Scientist: The target is a DUF2508 family protein from Clostridium: MSKDSLVDYIKSVLNGNHENARILKAIDETKLEIEAAKSVFDSVDDPLLIEAAIYAEEAARKRYSHLMTLAKQRGITVNRNYILSKNIKFAE

The starting antibody Fv, numbered sequentially along its heavy (H:) and light (L:) chains, is: VH: QVQLVQSGAEVKKPGASVKVSCKAFGYDFDFYEMHWVRQAPGQGLEWVGWIDPDDGDTNYAQKFQGRVTMTRDTSISTAYMELSRLRSDDTAVYYCARESFLAGALYIWGQGTMVTVSS VL: DIQMTQSPSSVSASVGDRVTIACRASESRRKKFNWYQQRPGKAPQLLIYAASLLKSGVPSRFSGSGSGTDFTLTINSLQPEDFATYYCQQGNSSPSTFGGGTKLEIK

This is the structural model for those sequences.
């Protein structure tokens, strides 16, 4: 869960809005699924496992898109930055 | 049906600017990076940069840094590329293309916009 | 920047021939490697992604292989519609870069 998402989640729970908190938690779980698929893609060589990682990432992105739509309809602000980045090359 | 539709051909003089648009249909515009790629007549493909439609973050090829600006309007699912201080060697077809897979593949391409720079 | 060396720059071939096009990246890309077909006057179209996976609708006569720095595209029985220019691309790195292209012409 990102720092911004954790803050939003805590605020929602403290304010007693459990449906918003559940949506925010589901969004963060989907972000983690996307990152897990990227990690699998980067670590495996078997073409079937590579293809499976690509499909898993796509499915998680579609579920993320759905959850973000629900959040928008309820007026929830969500930081999506880490899902849509990064062609940035990091030094070893 | 997933589709990218670009603005029409442009003729410009050296020193001017051009702004090309790319309207997305059939998918959630905010969730996929949009790339711009150009092709001078008779030449190969040259990557210009990308924009993240969600937050507007951009990454430009070093060759274009300082002359290119990529923007978007999420309310109309449209990405823009503006190239300033045009010169004759900027004459090219400019494509937008959506990234789709973990391998960085450009899955969907626009039809291209011819930009001609001549005196 | 990652440099992409594509060879040959052109190939003359006949319908039914087998053609192999090679591409080399200056640094390892593992499977972050894609191939495009561009017919004259048309936009490029994705053909193969992640080195060896065919995009939906691409005929099985097309195949890709390789990992790391050396990648190949093979067309096993050329058809008239296959005469086009082919580009390799390394993906998910900034900048994303293309090979110089291989023009496949009718002999």
């Amino acid at each position: 869960m990102s720092k911004d998402s954790l803050v939003d989640y805590i605020k929602s729970v403290l304010n007693g809005n459990h449906e918003n908190a559940r949506i925010l938690k589901a969004i963060d779980e989907t972000k983690l699924e996307i990152e897990a698929a990227k990690s699998v893609f980067d670590s495996v060589d078997d073409p079937l496992l590579i293809e499976a990682a690509i499909y898993a990432e796509e499915a998680a992105r579609k579920r993320y898109s759905h959850l973000m739509t629900l959040a928008k309809q309820r007026g929830i602000t969500v930081n999506r930055n880490y899902i849509l980045s990064k062609n940035i090359k990091f030094a070893e | 049906q997933v589709q990218l539709v670009q603005s029409g051909a442009e003729v410009k003089k050296p020193g001017a600017s051009v702004k090309v648009s790319c309207k997305a249909f059939g998918y959630d515009f905010d969730f996929y990076e949009m790339h711009w790629v150009r092709q001078a007549p008779g030449q190969g493909l040259e990557w210009v940069g990308w924009i993240d439609p969600d937050d507007g973050d951009t990454n430009y090829a070093q060759k274009f840094q300082g002359r290119v600006t990529m923007t978007r309007d999420t309310s109309i699912s449209t990405a823009y590329m503006e190239l300033s201080r045009l010169r004759s060697d900027d004459t090219a077809v400019y494509y937008c293309a959506r990234e789709s897979f973990l391998a960085g593949a450009l899955y969907i391409w626009g039809q291209g916009t011819m930009v001609t720079v001549s005196s | 920047d990652i440099q992409m060396t594509q060879s040959p720059s052109s190939v003359s071939a006949s319908v039914g021939d087998r053609v192999t096009i090679a591409c080399r990246a200056s640094e390892s890309r593992r499977k972050k490697f894609n191939w495009y077909q561009q017919r004259p006057g048309k936009a490029p179209q994705l053909l193969i992604y992640a080195a060896s996976l065919l995009k939906s609708g691409v005929p099985s006569r097309f195949s890709g292989s390789g990992s790391g720095t050396d990648f190949t595209l093979t067309i096993n029985s050329l058809q008239p519609e296959d005469f086009a220019t082919y580009y390799c691309q390394q993906g998910n790195s900034s900048p994303s870069t293309f090979g110089g292209g291989t023009k496949l012409e009718i002999k």

Colleague: All structures and outcomes here are computed predictions, with no experiments behind them.

Scientist: H:F101S/H:A103T would impair recognition of the target. True?

Colleague: Not true; predicted recognition improves, and this becomes the baseline. In CDR-H3, H:Phe101 rests against target Ile54, whereas serine hydrogen-bonds to Glu57 and Arg61. H:Ala103 only grazes target Phe41, while the larger threonine packs against both Phe41 and Ile54. Together these gains seem to outweigh losses as the pose shifts, including H:Asp54's salt bridge to target Arg80.

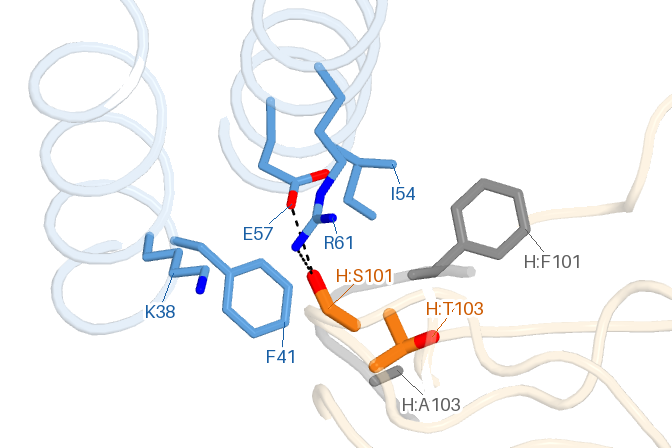
H:F101S/H:A103T near target Phe41, Ile54, Glu57 and Arg61, with the old binder overlaid on the new pose, old side chains gray, new ones orange and target residues blue. These views use one predicted model apiece and draw its polar contacts as dashes; only those that persist from model to model count as bonds in the text.

Scientist: Does H:S101F/H:Y107F/L:S93D improve or worsen binding?

Colleague: It worsens predicted binding. Phenylalanine at H:101 lies against target Glu57 and Arg61 but cannot make serine's hydrogen bonds. That is the likeliest cause, since neither other position steadily touches the target.

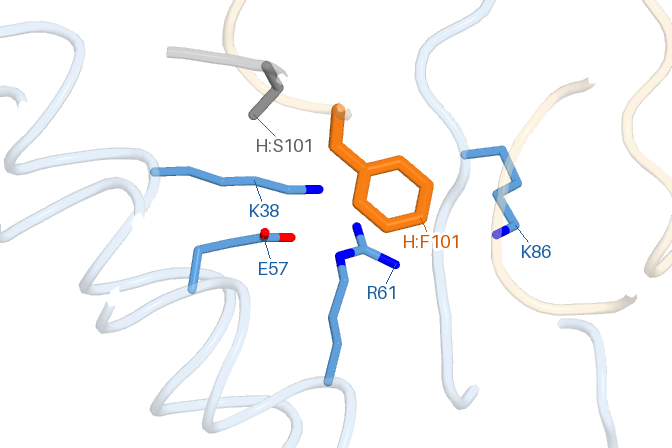
H:S101F near target Glu57 and Arg61.

Scientist: Is H:T103A/L:K31D predicted to improve on the baseline?

Colleague: No, it is a large step backward, with no reliable pose. In the baseline, L:Lys31 of CDR-L1 hydrogen-bonds to the target backbone at Phe41, Asp42 and Val44. Aspartate cannot donate those bonds and may repel nearby acids, while alanine probably gives up H:Thr103's packing.

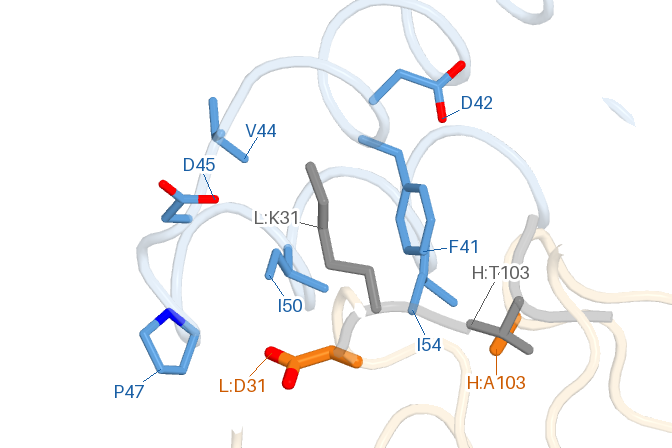
H:T103A/L:K31D with target Phe41, Asp42, Val44 and Ile54.

Scientist: L:A51L/L:K55Q would impair recognition. True?

Colleague: Not true; predicted recognition stays steady, and the baseline stands. Neither CDR-L2 position has a lasting target contact before or after. Extra packing elsewhere, of H:Phe31 on target Met68 and L:Lys32 on Phe41, brings no evident benefit.

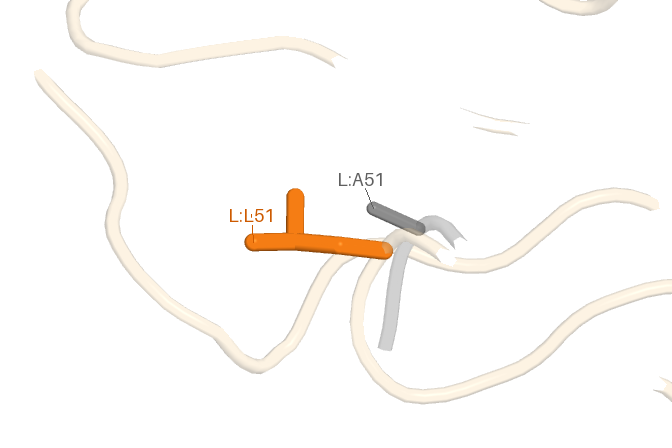
L:A51L, with no target residue near enough to show.

Scientist: Can you tell me whether H:Y32Q/L:L53Q improves or worsens binding?

Colleague: It is predicted to worsen it. H:Tyr32 in CDR-H1 leans on target Arg61, and L:Leu53 in CDR-L2 on Glu51; the glutamines hardly reach either. H:Phe31 also loses its backbone hydrogen bond to Arg61. These charged target residues have nonpolar stems, which may suit a ring or leucine better than a flexible amide.

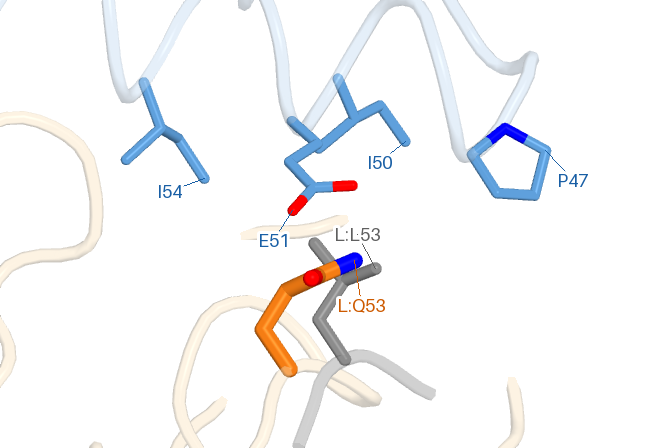
L:L53Q near target Pro47 and Glu51.

Scientist: Is H:T103S/L:L53N expected to be an improvement?

Colleague: No, a predicted step backward. Without threonine's methyl group, H:Ser103 only brushes target Phe41 and Ile54. L:Asn53 meets target Pro47 in place of Glu51. Both mutations remove nonpolar surface, and either could be responsible.

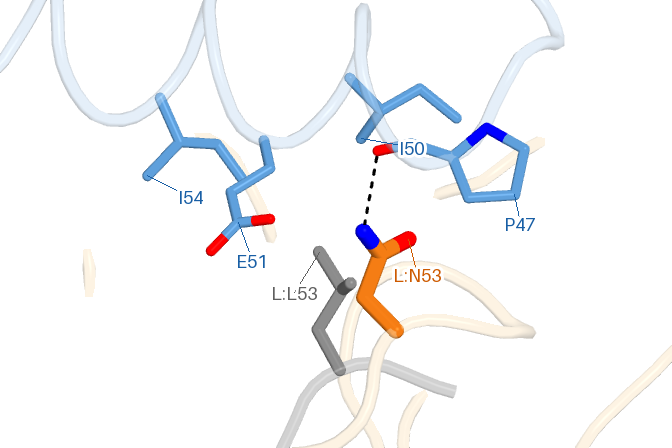
L:L53N near target Pro47 and Glu51.

Scientist: H:F31E/H:S101Y would impair recognition. True?

Colleague: True, in the prediction. H:Glu31 keeps phenylalanine's contacts with target Tyr64 and Ser65 but loses the backbone hydrogen bond to Arg61. H:Tyr101 forfeits serine's bonds to target Glu57 and Arg61 and finds no stable partner. Its hydroxyl presumably sits too far out to replace serine's.

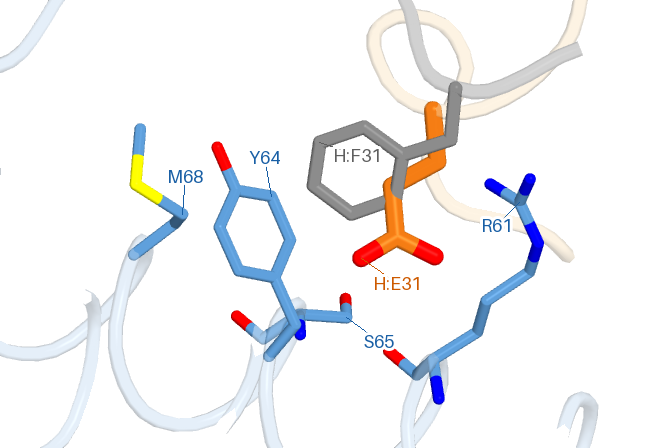
H:F31E near target Arg61, Tyr64 and Ser65.

Scientist: Does H:T103V/L:K31M help or hurt binding?

Colleague: It hurts modelled binding. Methionine lacks lysine's ammonium group, and L:31 loses its hydrogen bonds to the target backbone along with its packing against Phe41 and Ile50. H:Val103 keeps target Phe41 but loses Ile54. In the shifted pose, H:Ser101 also lets go of target Glu57, and new contacts from L:Arg30 apparently cannot compensate.

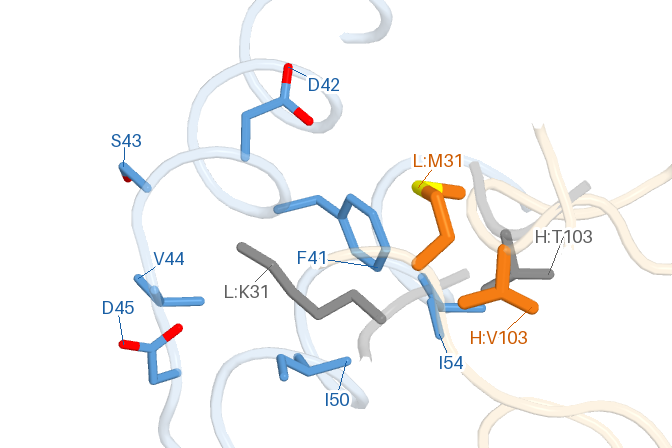
H:T103V/L:K31M near target Phe41, Asp42, Val44, Ile50 and Ile54.

Scientist: Is H:D28S/H:L102K/L:L53F predicted to beat the baseline?

Colleague: No, it falls behind. H:Lys102 gains a salt bridge to target Asp42 but gives up leucine's contacts with Ile54 and Glu57. H:Ser28 loses aspartate's hydrogen bond to target Ser65, while L:Phe53 still rests on Glu51. H:Ser101's bond to Glu57 goes too. Although further salt bridges form elsewhere, they seem a poor trade for the lost fit.

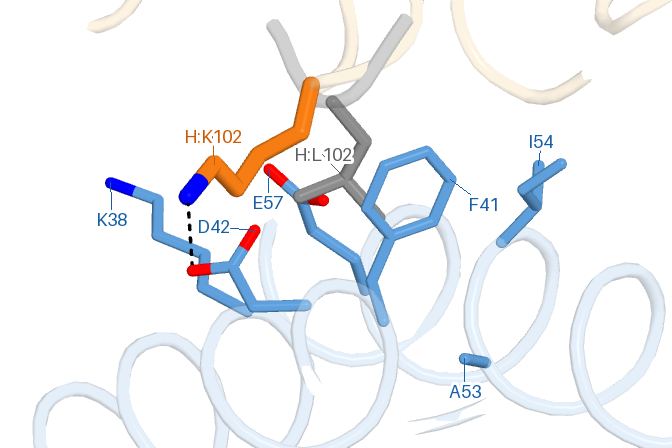
H:L102K near target Lys38, Phe41, Asp42 and Ile54.

Scientist: H:F31I/L:K32W/L:Y49V would impair recognition. True?

Colleague: Not true; computed recognition is about level, so the baseline stays. H:Ile31 retains the backbone bond to target Arg61 and the contact with Tyr64. L:Trp32 settles against target Phe41, which lysine only skims, but framework L:Val49 largely loses tyrosine's reach to Ile54. Gains and losses may cancel.

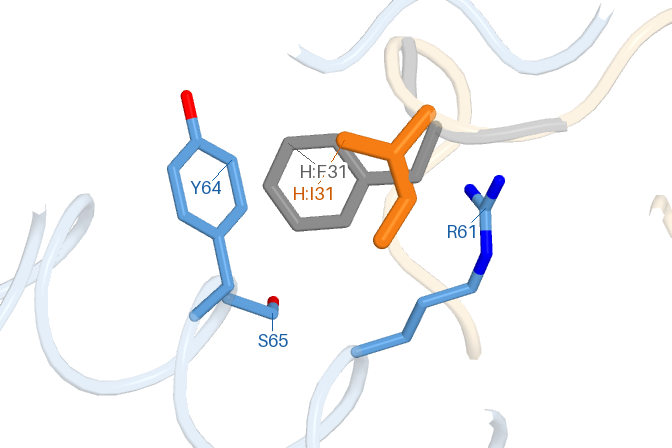
H:F31I near target Arg61, Tyr64 and Ser65, with the old binder overlaid on the new pose.

Scientist: Does H:L102M/H:T103Q/L:L53W improve or worsen binding?

Colleague: It greatly worsens predicted binding, leaving no trustworthy pose. In the baseline, H:Leu102 and H:Thr103 cover target Phe41 and Ile54, and L:Leu53 meets Glu51. Longer or bulkier side chains may crowd this surface, but no single mutation can be blamed.

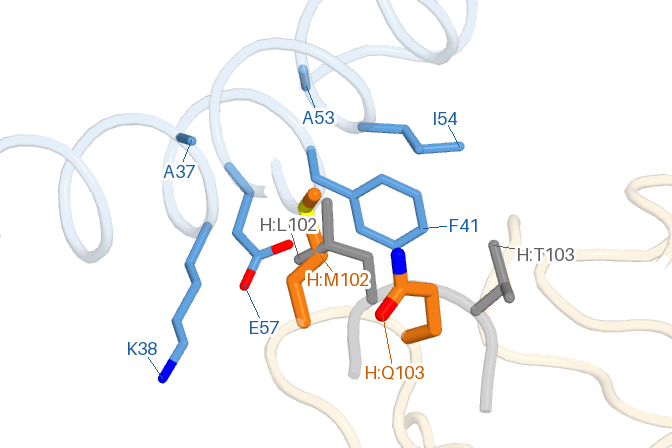
H:L102M/H:T103Q with target Lys38, Phe41, Ile54 and Glu57.

Scientist: Is H:D28G/L:A50L predicted to be an improvement?

Colleague: No, a major setback, and the binder's placement becomes uncertain. Glycine removes the H:Asp28 side chain that bonds to target Ser65. L:Ala50 sits just at the edge of target Ile50, where leucine may lack room. Without dependable contacts, both explanations are tentative.

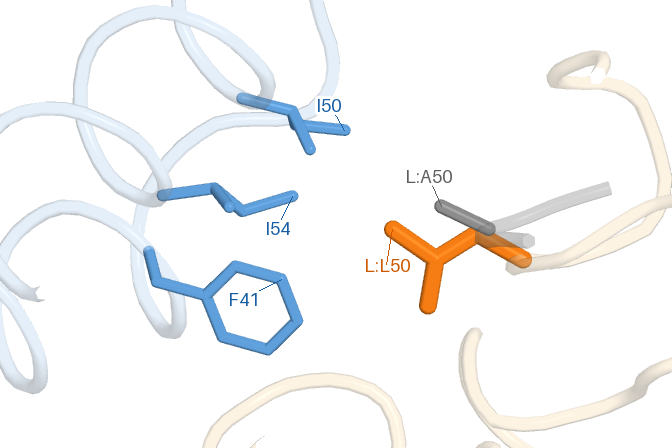
L:A50L with target Phe41, Ile50 and Ile54.

Scientist: L:K55Q/L:S96T would impair recognition. True?

Colleague: Not true; predicted recognition holds steady, and neither mutation is kept. These CDR-L2 and CDR-L3 positions make no persistent target contact in either form. H:Asp54 regains its salt bridge to target Arg80, without a clear advantage.

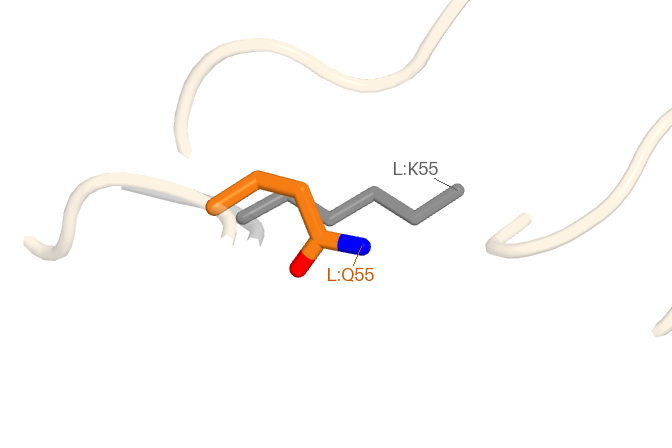
L:K55Q, with no target residue near enough to show.

Scientist: Can you tell me whether H:D28T/H:T103S/L:L53H improves or worsens binding?

Colleague: It is predicted to worsen it sharply, and no credible pose emerges. The mutations alter the partners of target Ser65, Phe41, Ile54 and Glu51 all at once. Serine at H:103 may again thin the packing, but the separate contributions are unknown.

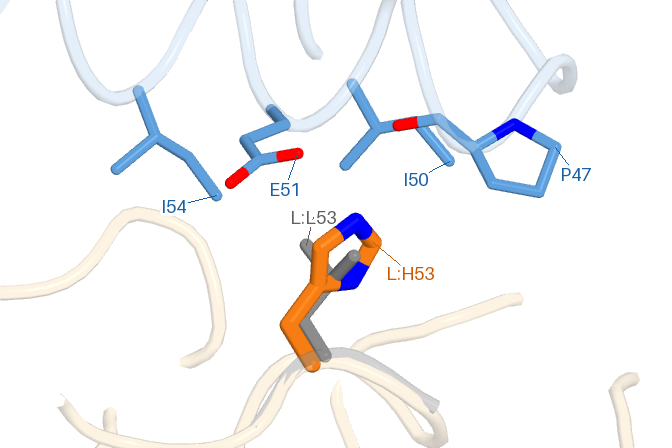
L:L53H near target Pro47 and Glu51, with the variant overlaid on the baseline pose.

Scientist: Is H:F31I/H:D54E expected to improve on the baseline?

Colleague: Yes, a predicted improvement, and it becomes the new baseline. In CDR-H2, H:Asp54 has no steady partner, whereas glutamate, one carbon longer, packs against target Tyr64 and hydrogen-bonds to it. H:Ile31 keeps phenylalanine's contacts and adds packing against target Arg61, while H:Tyr32 now reaches Glu58. The added reach plausibly helps, though neither mutation appears alone.

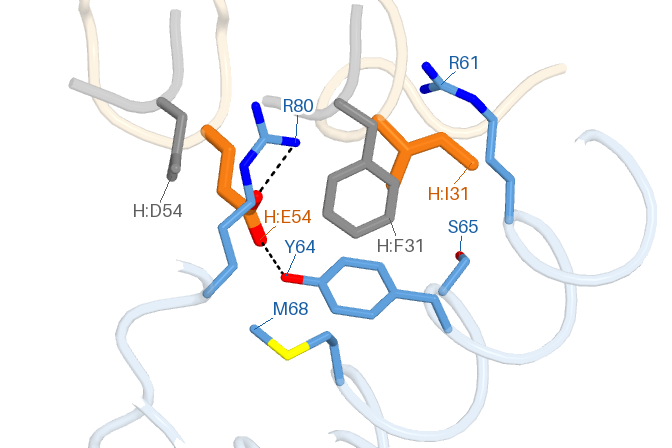
H:F31I/H:D54E near target Arg61, Tyr64, Ser65 and Arg80.

Scientist: H:D28T/L:K31T would impair recognition. True?

Colleague: True, predicted recognition suffers. H:Thr28 preserves the hydrogen bond to target Ser65, so suspicion falls on L:Thr31. It still touches target Ile50 but loses lysine's bonds to the backbone of Phe41, Asp42 and Val44. As with aspartate and methionine, the likely problem is the missing long, positively charged donor.

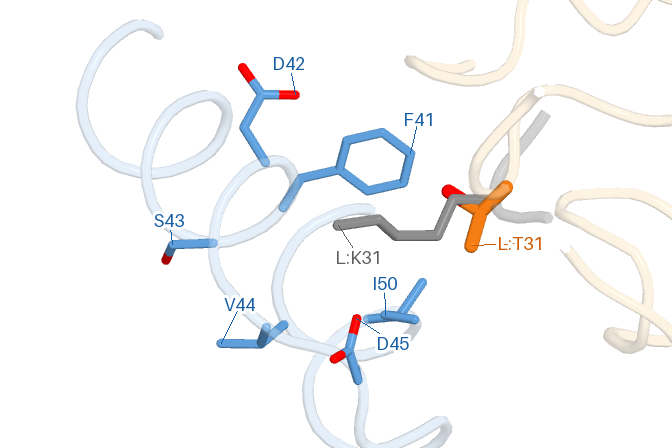
L:K31T near target Phe41, Asp42, Val44 and Ile50.

Scientist: Does H:D57E/H:E99V/H:S100Q improve or worsen binding?

Colleague: It improves predicted binding, and all three mutations are kept. In CDR-H3, H:Ser100 scarcely touches target Glu58, while the longer glutamine lies against Ile54 as the pose shifts. Fuller coverage of that nonpolar residue may help. H:57 and H:99 have no steady target contacts before or after, so contacts cannot explain any part they play.

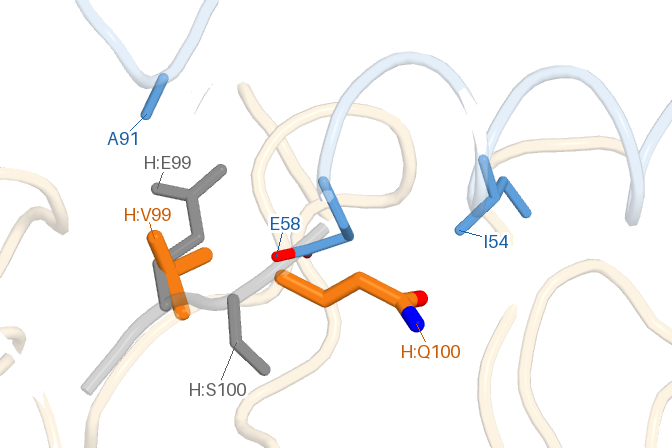
H:E99V/H:S100Q with target Ile54 and Glu58.

Scientist: Which design is best overall?

Colleague: The one carrying H:F31I/H:D54E/H:D57E/H:E99V/H:S100Q/H:F101S/H:A103T. It is predicted to be far better than the start, with moderate confidence in its interface: VH: QVQLVQSGAEVKKPGASVKVSCKAFGYDFDIYEMHWVRQAPGQGLEWVGWIDPEDGETNYAQKFQGRVTMTRDTSISTAYMELSRLRSDDTAVYYCARVQSLTGALYIWGQGTMVTVSS VL: DIQMTQSPSSVSASVGDRVTIACRASESRRKKFNWYQQRPGKAPQLLIYAASLLKSGVPSRFSGSGSGTDFTLTINSLQPEDFATYYCQQGNSSPSTFGGGTKLEIK

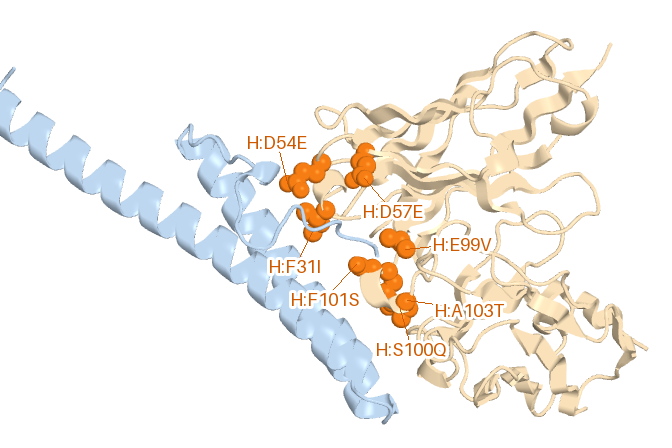
The whole final complex, with the target pale blue, the binder pale orange and side chains that differ from the start as orange spheres.

Scientist: What does this target want from a binder?

Colleague: The predictions favor snug coverage of target Phe41 and Ile54. H:Leu102 and H:Thr103 touch both, while H:Gln100 and L:Tyr49 add to the packing around Ile54. Beside that patch, they favor a small hydroxyl side chain at H:101 for target Glu57 and Arg61, and lysine at L:31 for the target backbone at Phe41, Asp42 and Val44.

Farther along, the favored design sets nonpolar H:Ile31 and aromatic H:Tyr32 against target Arg61, with H:Asp28 bonding to Ser65. H:Glu54 reaches target Tyr64 and joins H:Asp52 and H:Asp55 in an acidic cluster around Arg80. On the light chain, L:Arg30 pairs with target Asp45, and L:Leu53 covers Pro47 and Glu51.

The predictions argue against aromatic rings at H:101, replacing L:Lys31 or H:Thr103, and trading H:Leu102's packing for charge. Every variant that changes H:Asp28 or L:Leu53 also fares worse. Because the mutations come in groups, each of these preferences remains an inference.